Nanobody mutations against high-potential iron-sulfur protein

The target is high-potential iron-sulfur protein from Pseudomonadota: MVSRRNFVKLAAVSASVPLLGQVSLSASAAEKVPADDPAALSLKYVEVASDATRTDKGGVAGADQICGNCRFYADSDTPDWGGCVLFQNRLVAKGGWCVGWVPAT

The starting nanobody, numbered sequentially along its chain, is: QVQLVESGGGLVQAGGSLRLSCAASGSISSFDAVGWYRQAPGKQRELVAVIARGDATFYADSVEGRSTISSDNAKNTVYLQLSSLKPEDTAVYYCNANRRVGPRSVEIDNYWGQGTQVTVSS

Predicted starting complex, target first:
Amino acid sequence: MVSRRNFVKLAAVSASVPLLGQVSLSASAAEKVPADDPAALSLKYVEVASDATRTDKGGVAGADQICGNCRFYADSDTPDWGGCVLFQNRLVAKGGWCVGWVPAT
Amino acid sequence: QVQLVESGGGLVQAGGSLRLSCAASGSISSFDAVGWYRQAPGKQRELVAVIARGDATFYADSVEGRSTISSDNAKNTVYLQLSSLKPEDTAVYYCNANRRVGPRSVEIDNYWGQGTQVTVSS
């Protein structure tokens, strides 16, 4: 007889409603993007925007650009952290920045 | 929901080229970002290239100058052209598409394709 762990593995796959795949989002507190994340390194993500060299873009001075005013940023229940489209909804610092920044609006 | 189907992978000699395609079952222009990621055995999935709504394309340093991401909205397809291929480009390449459906992070649609294998022989 196979163990309940094998049954759980099959049940996780056979969770037949694709919308319930959202359960994996709640399996952990929203994950912050780690400093060594390969995608973060590729996008030159920093948790403190002033640590980056930021050029003017989209009518916004480089010094004013932060994740919190980026098109791809969405507020979360974690203060000062929000989900980012470019990181598949993993959390970025609201005061951070990356080369993918584009103005909200 | 939306399905993403990658194609164009295969076995290629070092120095060769491939064009990967990501065909969407819905309108590709509805997404805020469509990107290519890759994962080699035993490694984390890493960004290769992204085309974002507005005007922005972004490339990982490892492929910059050797890759071009583009979209054909009439065909609902995003392309990744890879050239000057190296053995270290060997990986499964995945298409990823994201869009905001609301103001909060839990209201982001995120879709992955099944992947297409690229193998570069030395």

All structures and outcomes here are computed from models of the interface, and none is measured.

Trial 1 makes R104W in the binder's CDR3, where Arg104 forms a salt bridge with target Asp77. The calculation favors the mutation, and it is carried forward. Trp104 rests against Asp77, and their backbones hydrogen bond. The binder shifts, trading some contacts for new ones: its Asp32 bonds to target Asn89, and its Ala56 meets target Arg71 and Phe72. The gain may owe more to this repositioning than to the tryptophan ring.

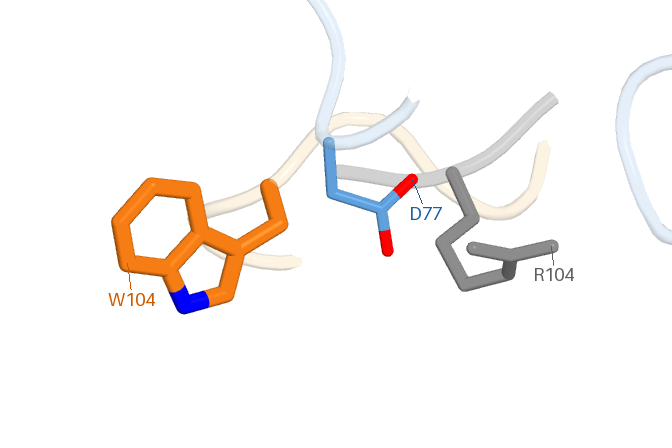
R104W beside target Asp77, with the old binder laid onto the new pose, the old side chain in gray, the new in orange and the target in blue. Throughout, dashed lines are the polar contacts of just the one model drawn; the text counts only contacts that most of the models share.

Trial 2 makes I108T in CDR3. Ile108 lies against target Ala30 and Asn89 and shares a backbone hydrogen bond with target Ser28. The mutation is disfavored relative to the best design so far. The pose shifts, and Thr108 keeps only the Asn89 contact, suggesting that a nonpolar side chain helps hold the loop against the target strand.

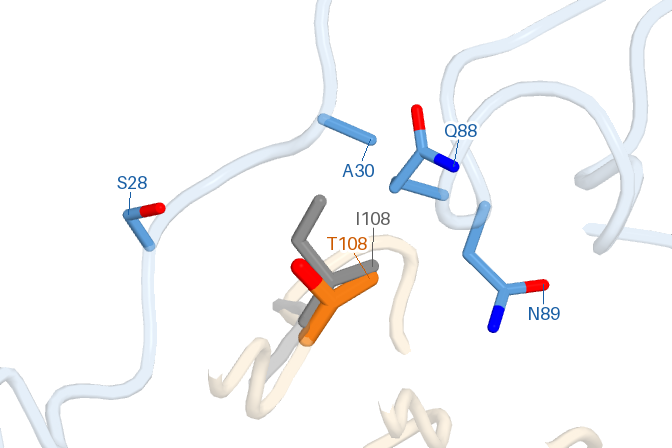
I108T with target Ser28, Ala30, Gln88 and Asn89.

Trial 3 combines S105G + N110T in CDR3. Ser105 grazes target Ala30, Asp75 and Ser76, while Asn110 sits against target Gln88. The calculation disfavors the pair. The binder adopts a different pose, with Gly105 skimming target Ala74 and Thr110 still at Gln88. Glycine may loosen the loop, but the two effects cannot be separated.

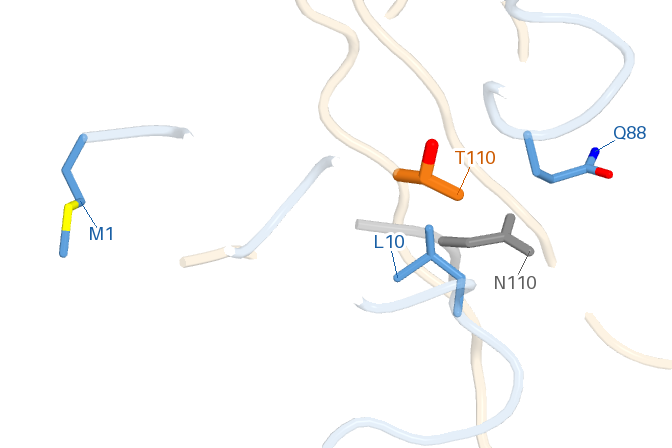
N110T with target Met1, Leu10 and Gln88.

Trial 4 makes N110D alone, again changing the binder residue beside target Gln88. The calculation shows no real preference, so the mutation is set aside. Aspartate is close to asparagine in shape and keeps the contact, and its charge appears to matter little here.

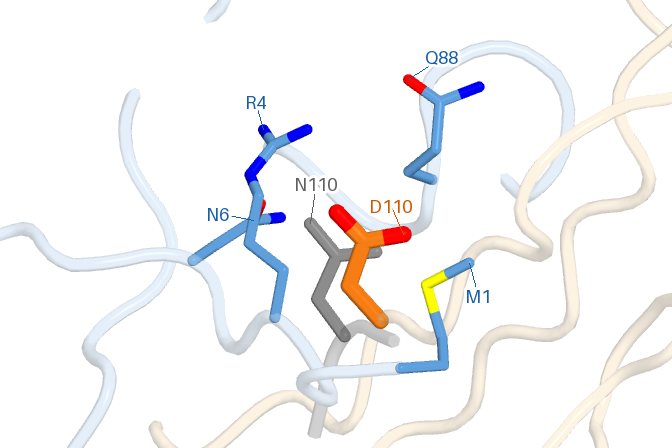
N110D with target Met1, Arg4, Asn6 and Gln88.

Trial 5 makes N98R in CDR3. Asn98 hydrogen bonds to the target's Val85 backbone and Asn89, and touches its Gln88. This mutation is strongly disfavored. Arg98 holds only Val85, and the shifted binder loses hydrogen bonds from its Asp32 to target Asn89 and from its Tyr37 to target Leu86 and Gln88. Arginine is probably too long for this polar cluster.

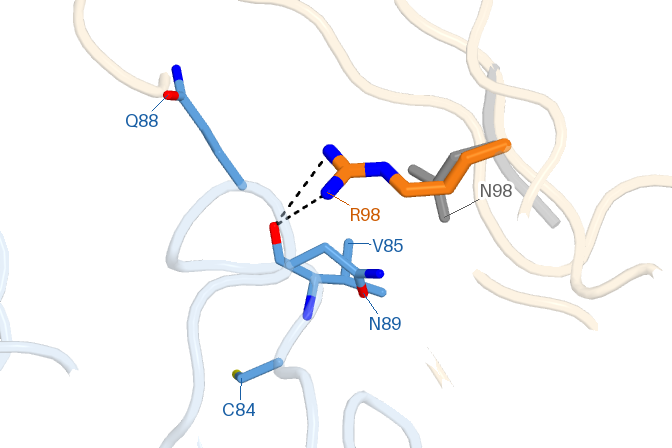
N98R with target Cys84, Val85, Gln88 and Asn89, the old binder overlaid on the new pose.

Trial 6 combines D32R + N110T. Asp32 in CDR1 hydrogen bonds to target Asn89, and binder Asn110 contacts target Gln88. The pair is disfavored by the calculation. Arg32 only brushes target Tyr73, Thr110 only brushes target Ser24, and binder Tyr37 loses its bond to the target's Leu86 backbone. Lost polar contacts are a plausible cause, though neither mutation is isolated.

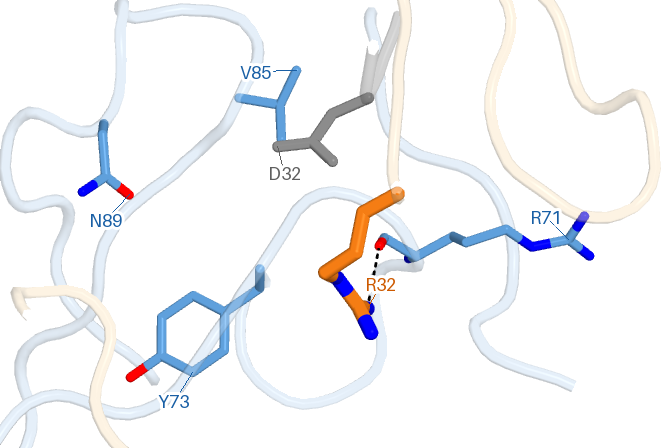
D32R with target Arg71, Tyr73, Val85 and Asn89.

Trial 7 makes I108V, shortening the binder residue that meets target Ser28, Ala30 and Asn89. The result is about level with the best design so far, which keeps Ile108. Val108 preserves these contacts, although some elsewhere in CDR3 lapse. Valine resembles threonine in shape, so the contrast with trial 2 points to a need for nonpolar character.

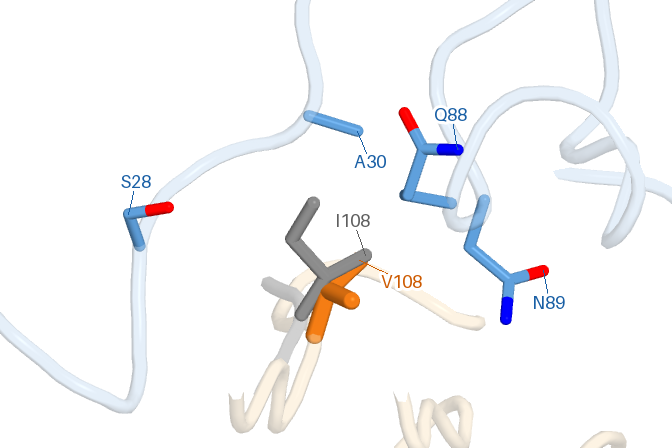
I108V with target Ser28, Ala30, Gln88 and Asn89.

Trial 8 makes W104N. Binder Trp104 leans on target Asp77 and bonds to its backbone. The calculation is essentially indifferent, and Trp104 stays. Asn104 still touches Asp77 but lacks the hydrogen bond. Neither that bond nor the large ring seems essential, so the benefit in trial 1 may come from removing arginine.

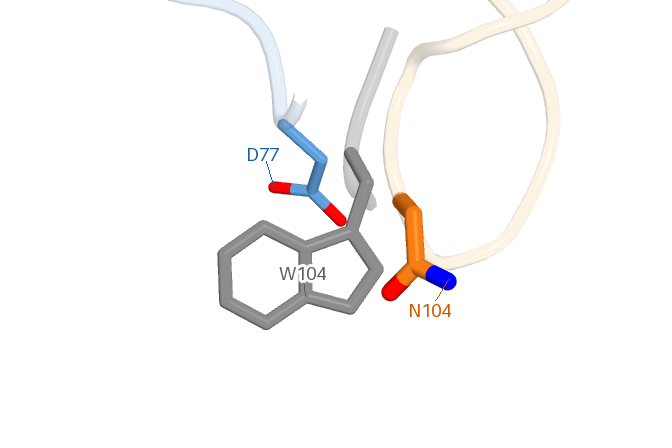
W104N beside target Asp77.

Trial 9 makes A33V in CDR1, where Ala33 touches target Val85. The calculation disfavors it. Val33 additionally reaches target Phe72 and Leu86, but the binder moves. New polar contacts form elsewhere, while binder Asp32 leaves target Asn89 and binder Ala56 leaves target Arg71 and Phe72. The added bulk probably pushes the binder into a poorer overall fit.

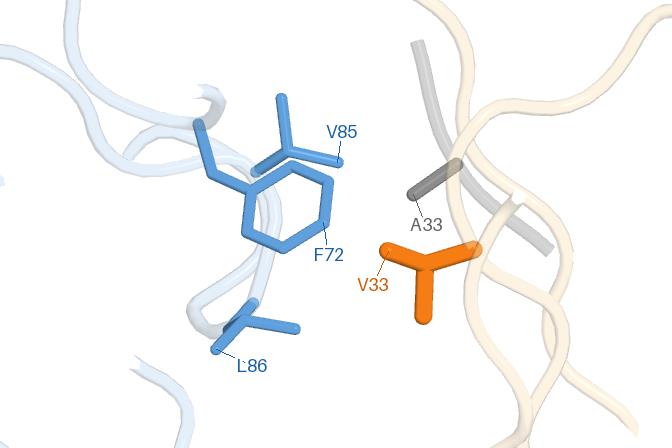
A33V with target Phe72, Val85 and Leu86.

Trial 10 combines F58N + Y111V. Phe58 in CDR2 sits among target Leu43, Phe72, Leu86 and Gly100, and Tyr111 in CDR3 hydrogen bonds to target Ser26. Together the mutations are disfavored. Asn58 gains a bond to the Gly100 backbone but loses Leu43, and Val111 makes no lasting contact. Losing either aromatic ring could account for the result.

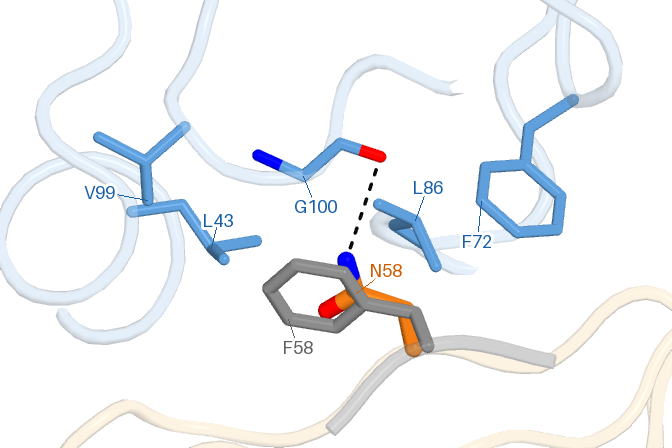
F58N with target Leu43, Phe72, Leu86, Val99 and Gly100.

Trial 11 combines E107I + N110D in CDR3. Glu107 lies against target Ser28, and Asn110 against target Gln88. The pair is favored by the calculation, and both mutations join R104W in the best design so far. Ile107 covers target Ala29 as well as Ser28, while Asp110 stays at Gln88. Since N110D alone is neutral, E107I is the likely source of the gain, perhaps because a branched, nonpolar residue suits a place alongside the target strand.

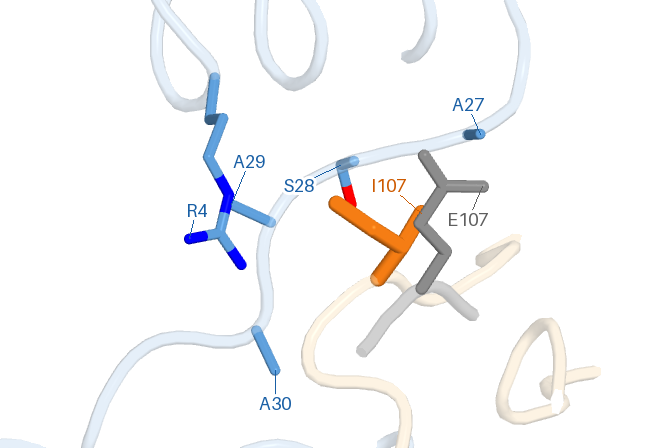
E107I with target Arg4, Ala27, Ser28, Ala29 and Ala30.

Trial 12 makes R99W in CDR3, where Arg99 has only glancing contact with target Asn89. The calculation strongly disfavors it. The Trp99 backbone bonds to Asn89, but the pose shifts, binder Asp32 and Arg100 lose their hold on that residue, and binder Val106 loses its backbone bond to target Ala30. The bulky ring may distort the loop.

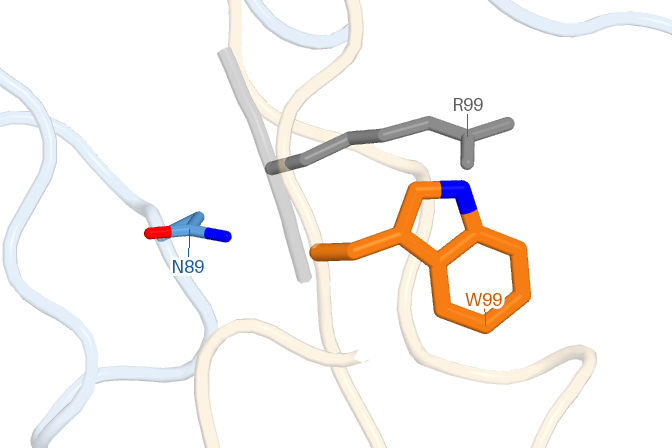
R99W beside target Asn89.

Trial 13 makes I108S, replacing the binder isoleucine that bonds to the target's Ser28 backbone and touches its Ala30 and Asn89. The mutation is disfavored. Ser108 hardly reaches target Gln88 and Asn89, and in the shifted pose binder Ile107 comes off the target strand too. A small polar side chain seems unable to anchor this stretch.

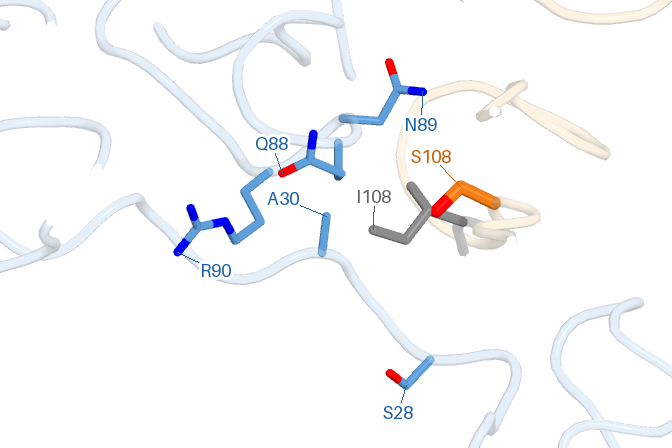
I108S with target Ser28, Ala30, Gln88, Asn89 and Arg90.

Trial 14 makes I108Y at the same position, beside target Ser28, Ala30 and Asn89. It is heavily disfavored by the calculation. Tyr108 retains only Asn89, and the binder shifts, separating its Asp32 and Arg100 from target Asn89 and its Tyr111 from target Ser26. The site probably lacks room for so large a ring.

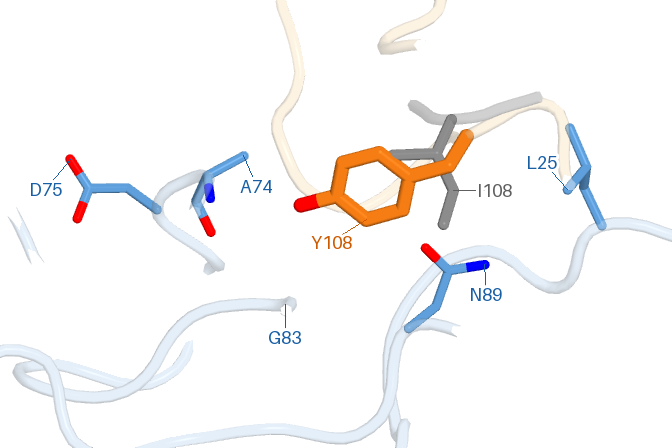
I108Y with target Leu25, Ala74, Asp75, Gly83 and Asn89, the old binder overlaid on the new pose.

Trial 15 makes F58Y. In the best design so far, Phe58 contacts target Leu43, Phe72, Leu86, Val99 and Gly100. The calculation favors tyrosine, and it is carried forward. Tyr58 keeps all of these but Val99. Binder Tyr37 settles against target Gln88 and gives up its bond to Leu86, while binder Asp110 leaves Gln88. The ring likely preserves the hydrophobic fit, but the contacts do not explain why the hydroxyl helps.

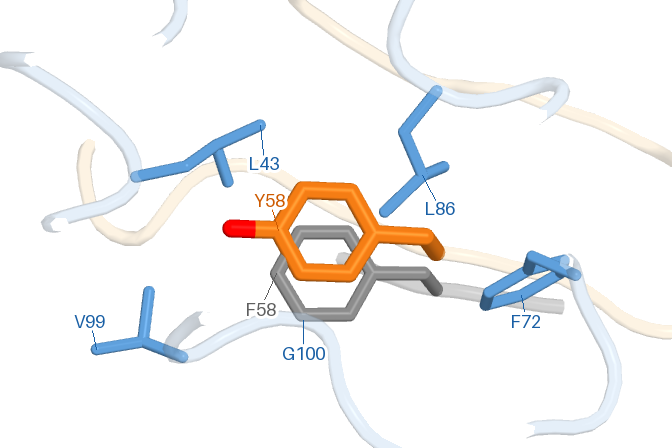
F58Y with target Leu43, Phe72, Leu86, Val99 and Gly100.

Trial 16 makes A56P in CDR2, where Ala56 rests on target Arg71 and Phe72. Proline is disfavored. It keeps both contacts, and the mixed gains and losses elsewhere offer no clear explanation. Its rigid backbone may suit this loop poorly.

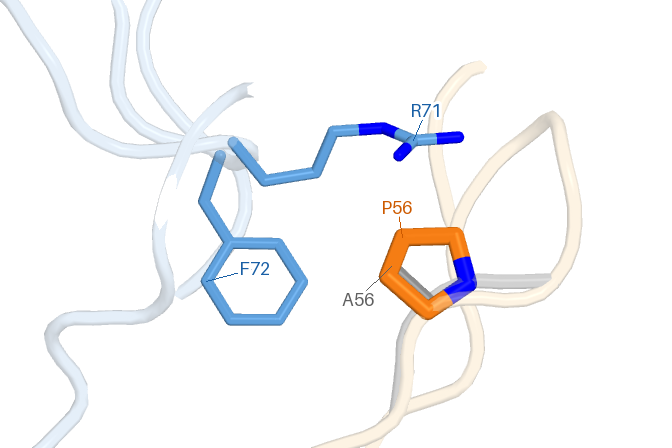
A56P with target Arg71 and Phe72.

Trial 17 makes V50A in CDR2, where Val50 presses against target Leu86. The calculation disfavors the smaller residue. Ala50 scarcely reaches Leu86, and binder Tyr37 and Trp104 also give up contacts. Trimming the side chain probably leaves a gap over the hydrophobic patch.

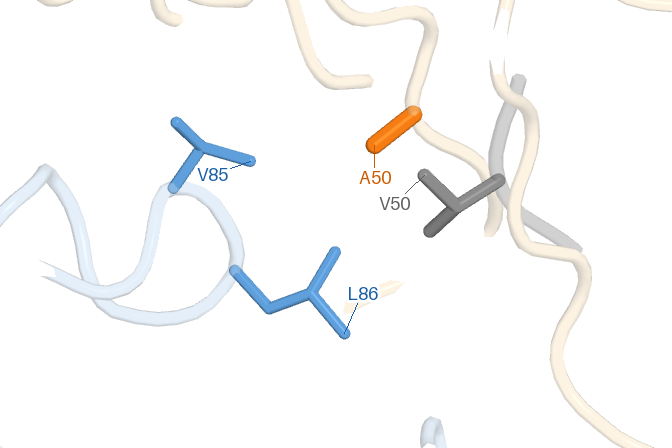
V50A with target Val85 and Leu86.

Trial 18 combines A56V + Y58I in CDR2. Ala56 touches target Arg71 and Phe72, and Tyr58 covers target Leu43, Phe72, Leu86 and Gly100. The pair is strongly disfavored. The binder takes a different pose, in which Val56 just grazes target Arg71 and Val102, and Ile58 misses Leu43. Crowding at binder position 56, loss of the ring at 58, or both could be responsible.

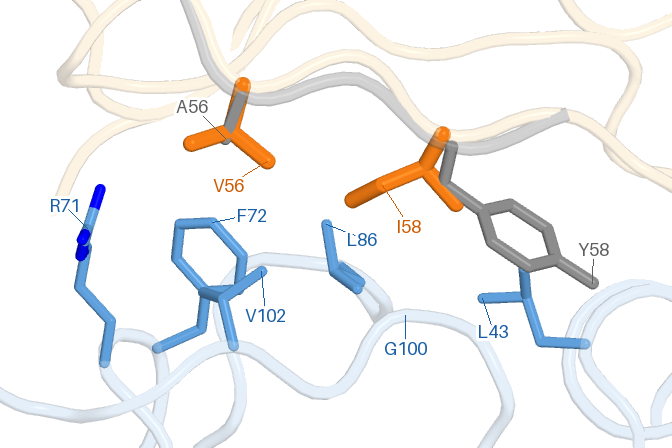
A56V + Y58I with target Leu43, Arg71, Phe72, Leu86, Gly100 and Val102, the old binder overlaid on the new pose.

The best design overall carries F58Y + R104W + E107I + N110D. The calculation strongly favors it over the start, with moderate confidence in the predicted interface. Its sequence is: QVQLVESGGGLVQAGGSLRLSCAASGSISSFDAVGWYRQAPGKQRELVAVIARGDATYYADSVEGRSTISSDNAKNTVYLQLSSLKPEDTAVYYCNANRRVGPWSVIIDDYWGQGTQVTVSS

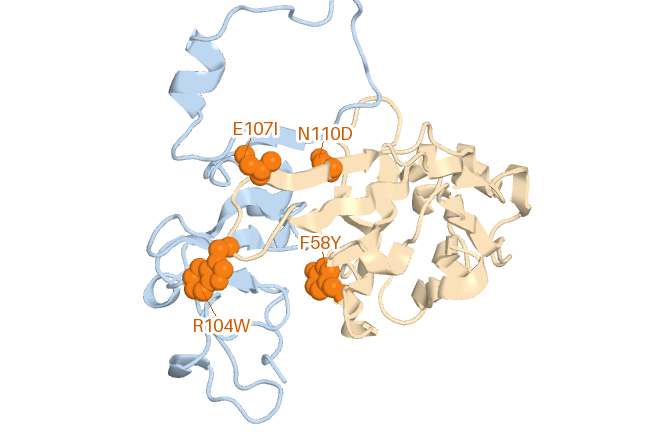
The final complex, with the target in pale blue, the binder in pale orange and the side chains that differ from the start as orange spheres.

Against this target, the predictions favor covering its Leu43, Phe72, Val85 and Leu86 with an aromatic residue at binder position 58, preferably tyrosine, supported by Val50 and small alanines at 33 and 56. Along the target strand from Ser28 to Ala30, they favor backbone pairing with CDR3 and branched, nonpolar side chains: isoleucine at 107, and isoleucine or valine at 108. Around target Gln88 and Asn89, they favor keeping the hydrogen bonds of binder Asp32, Tyr37 and Asn98. Binder position 104 does better with tryptophan or asparagine than with arginine, and 110 accepts asparagine or aspartate. The binder changes to avoid are arginine at 98, tryptophan at 99, polar or bulky residues at 108, proline at 56, and enlarging 33 or shrinking 50.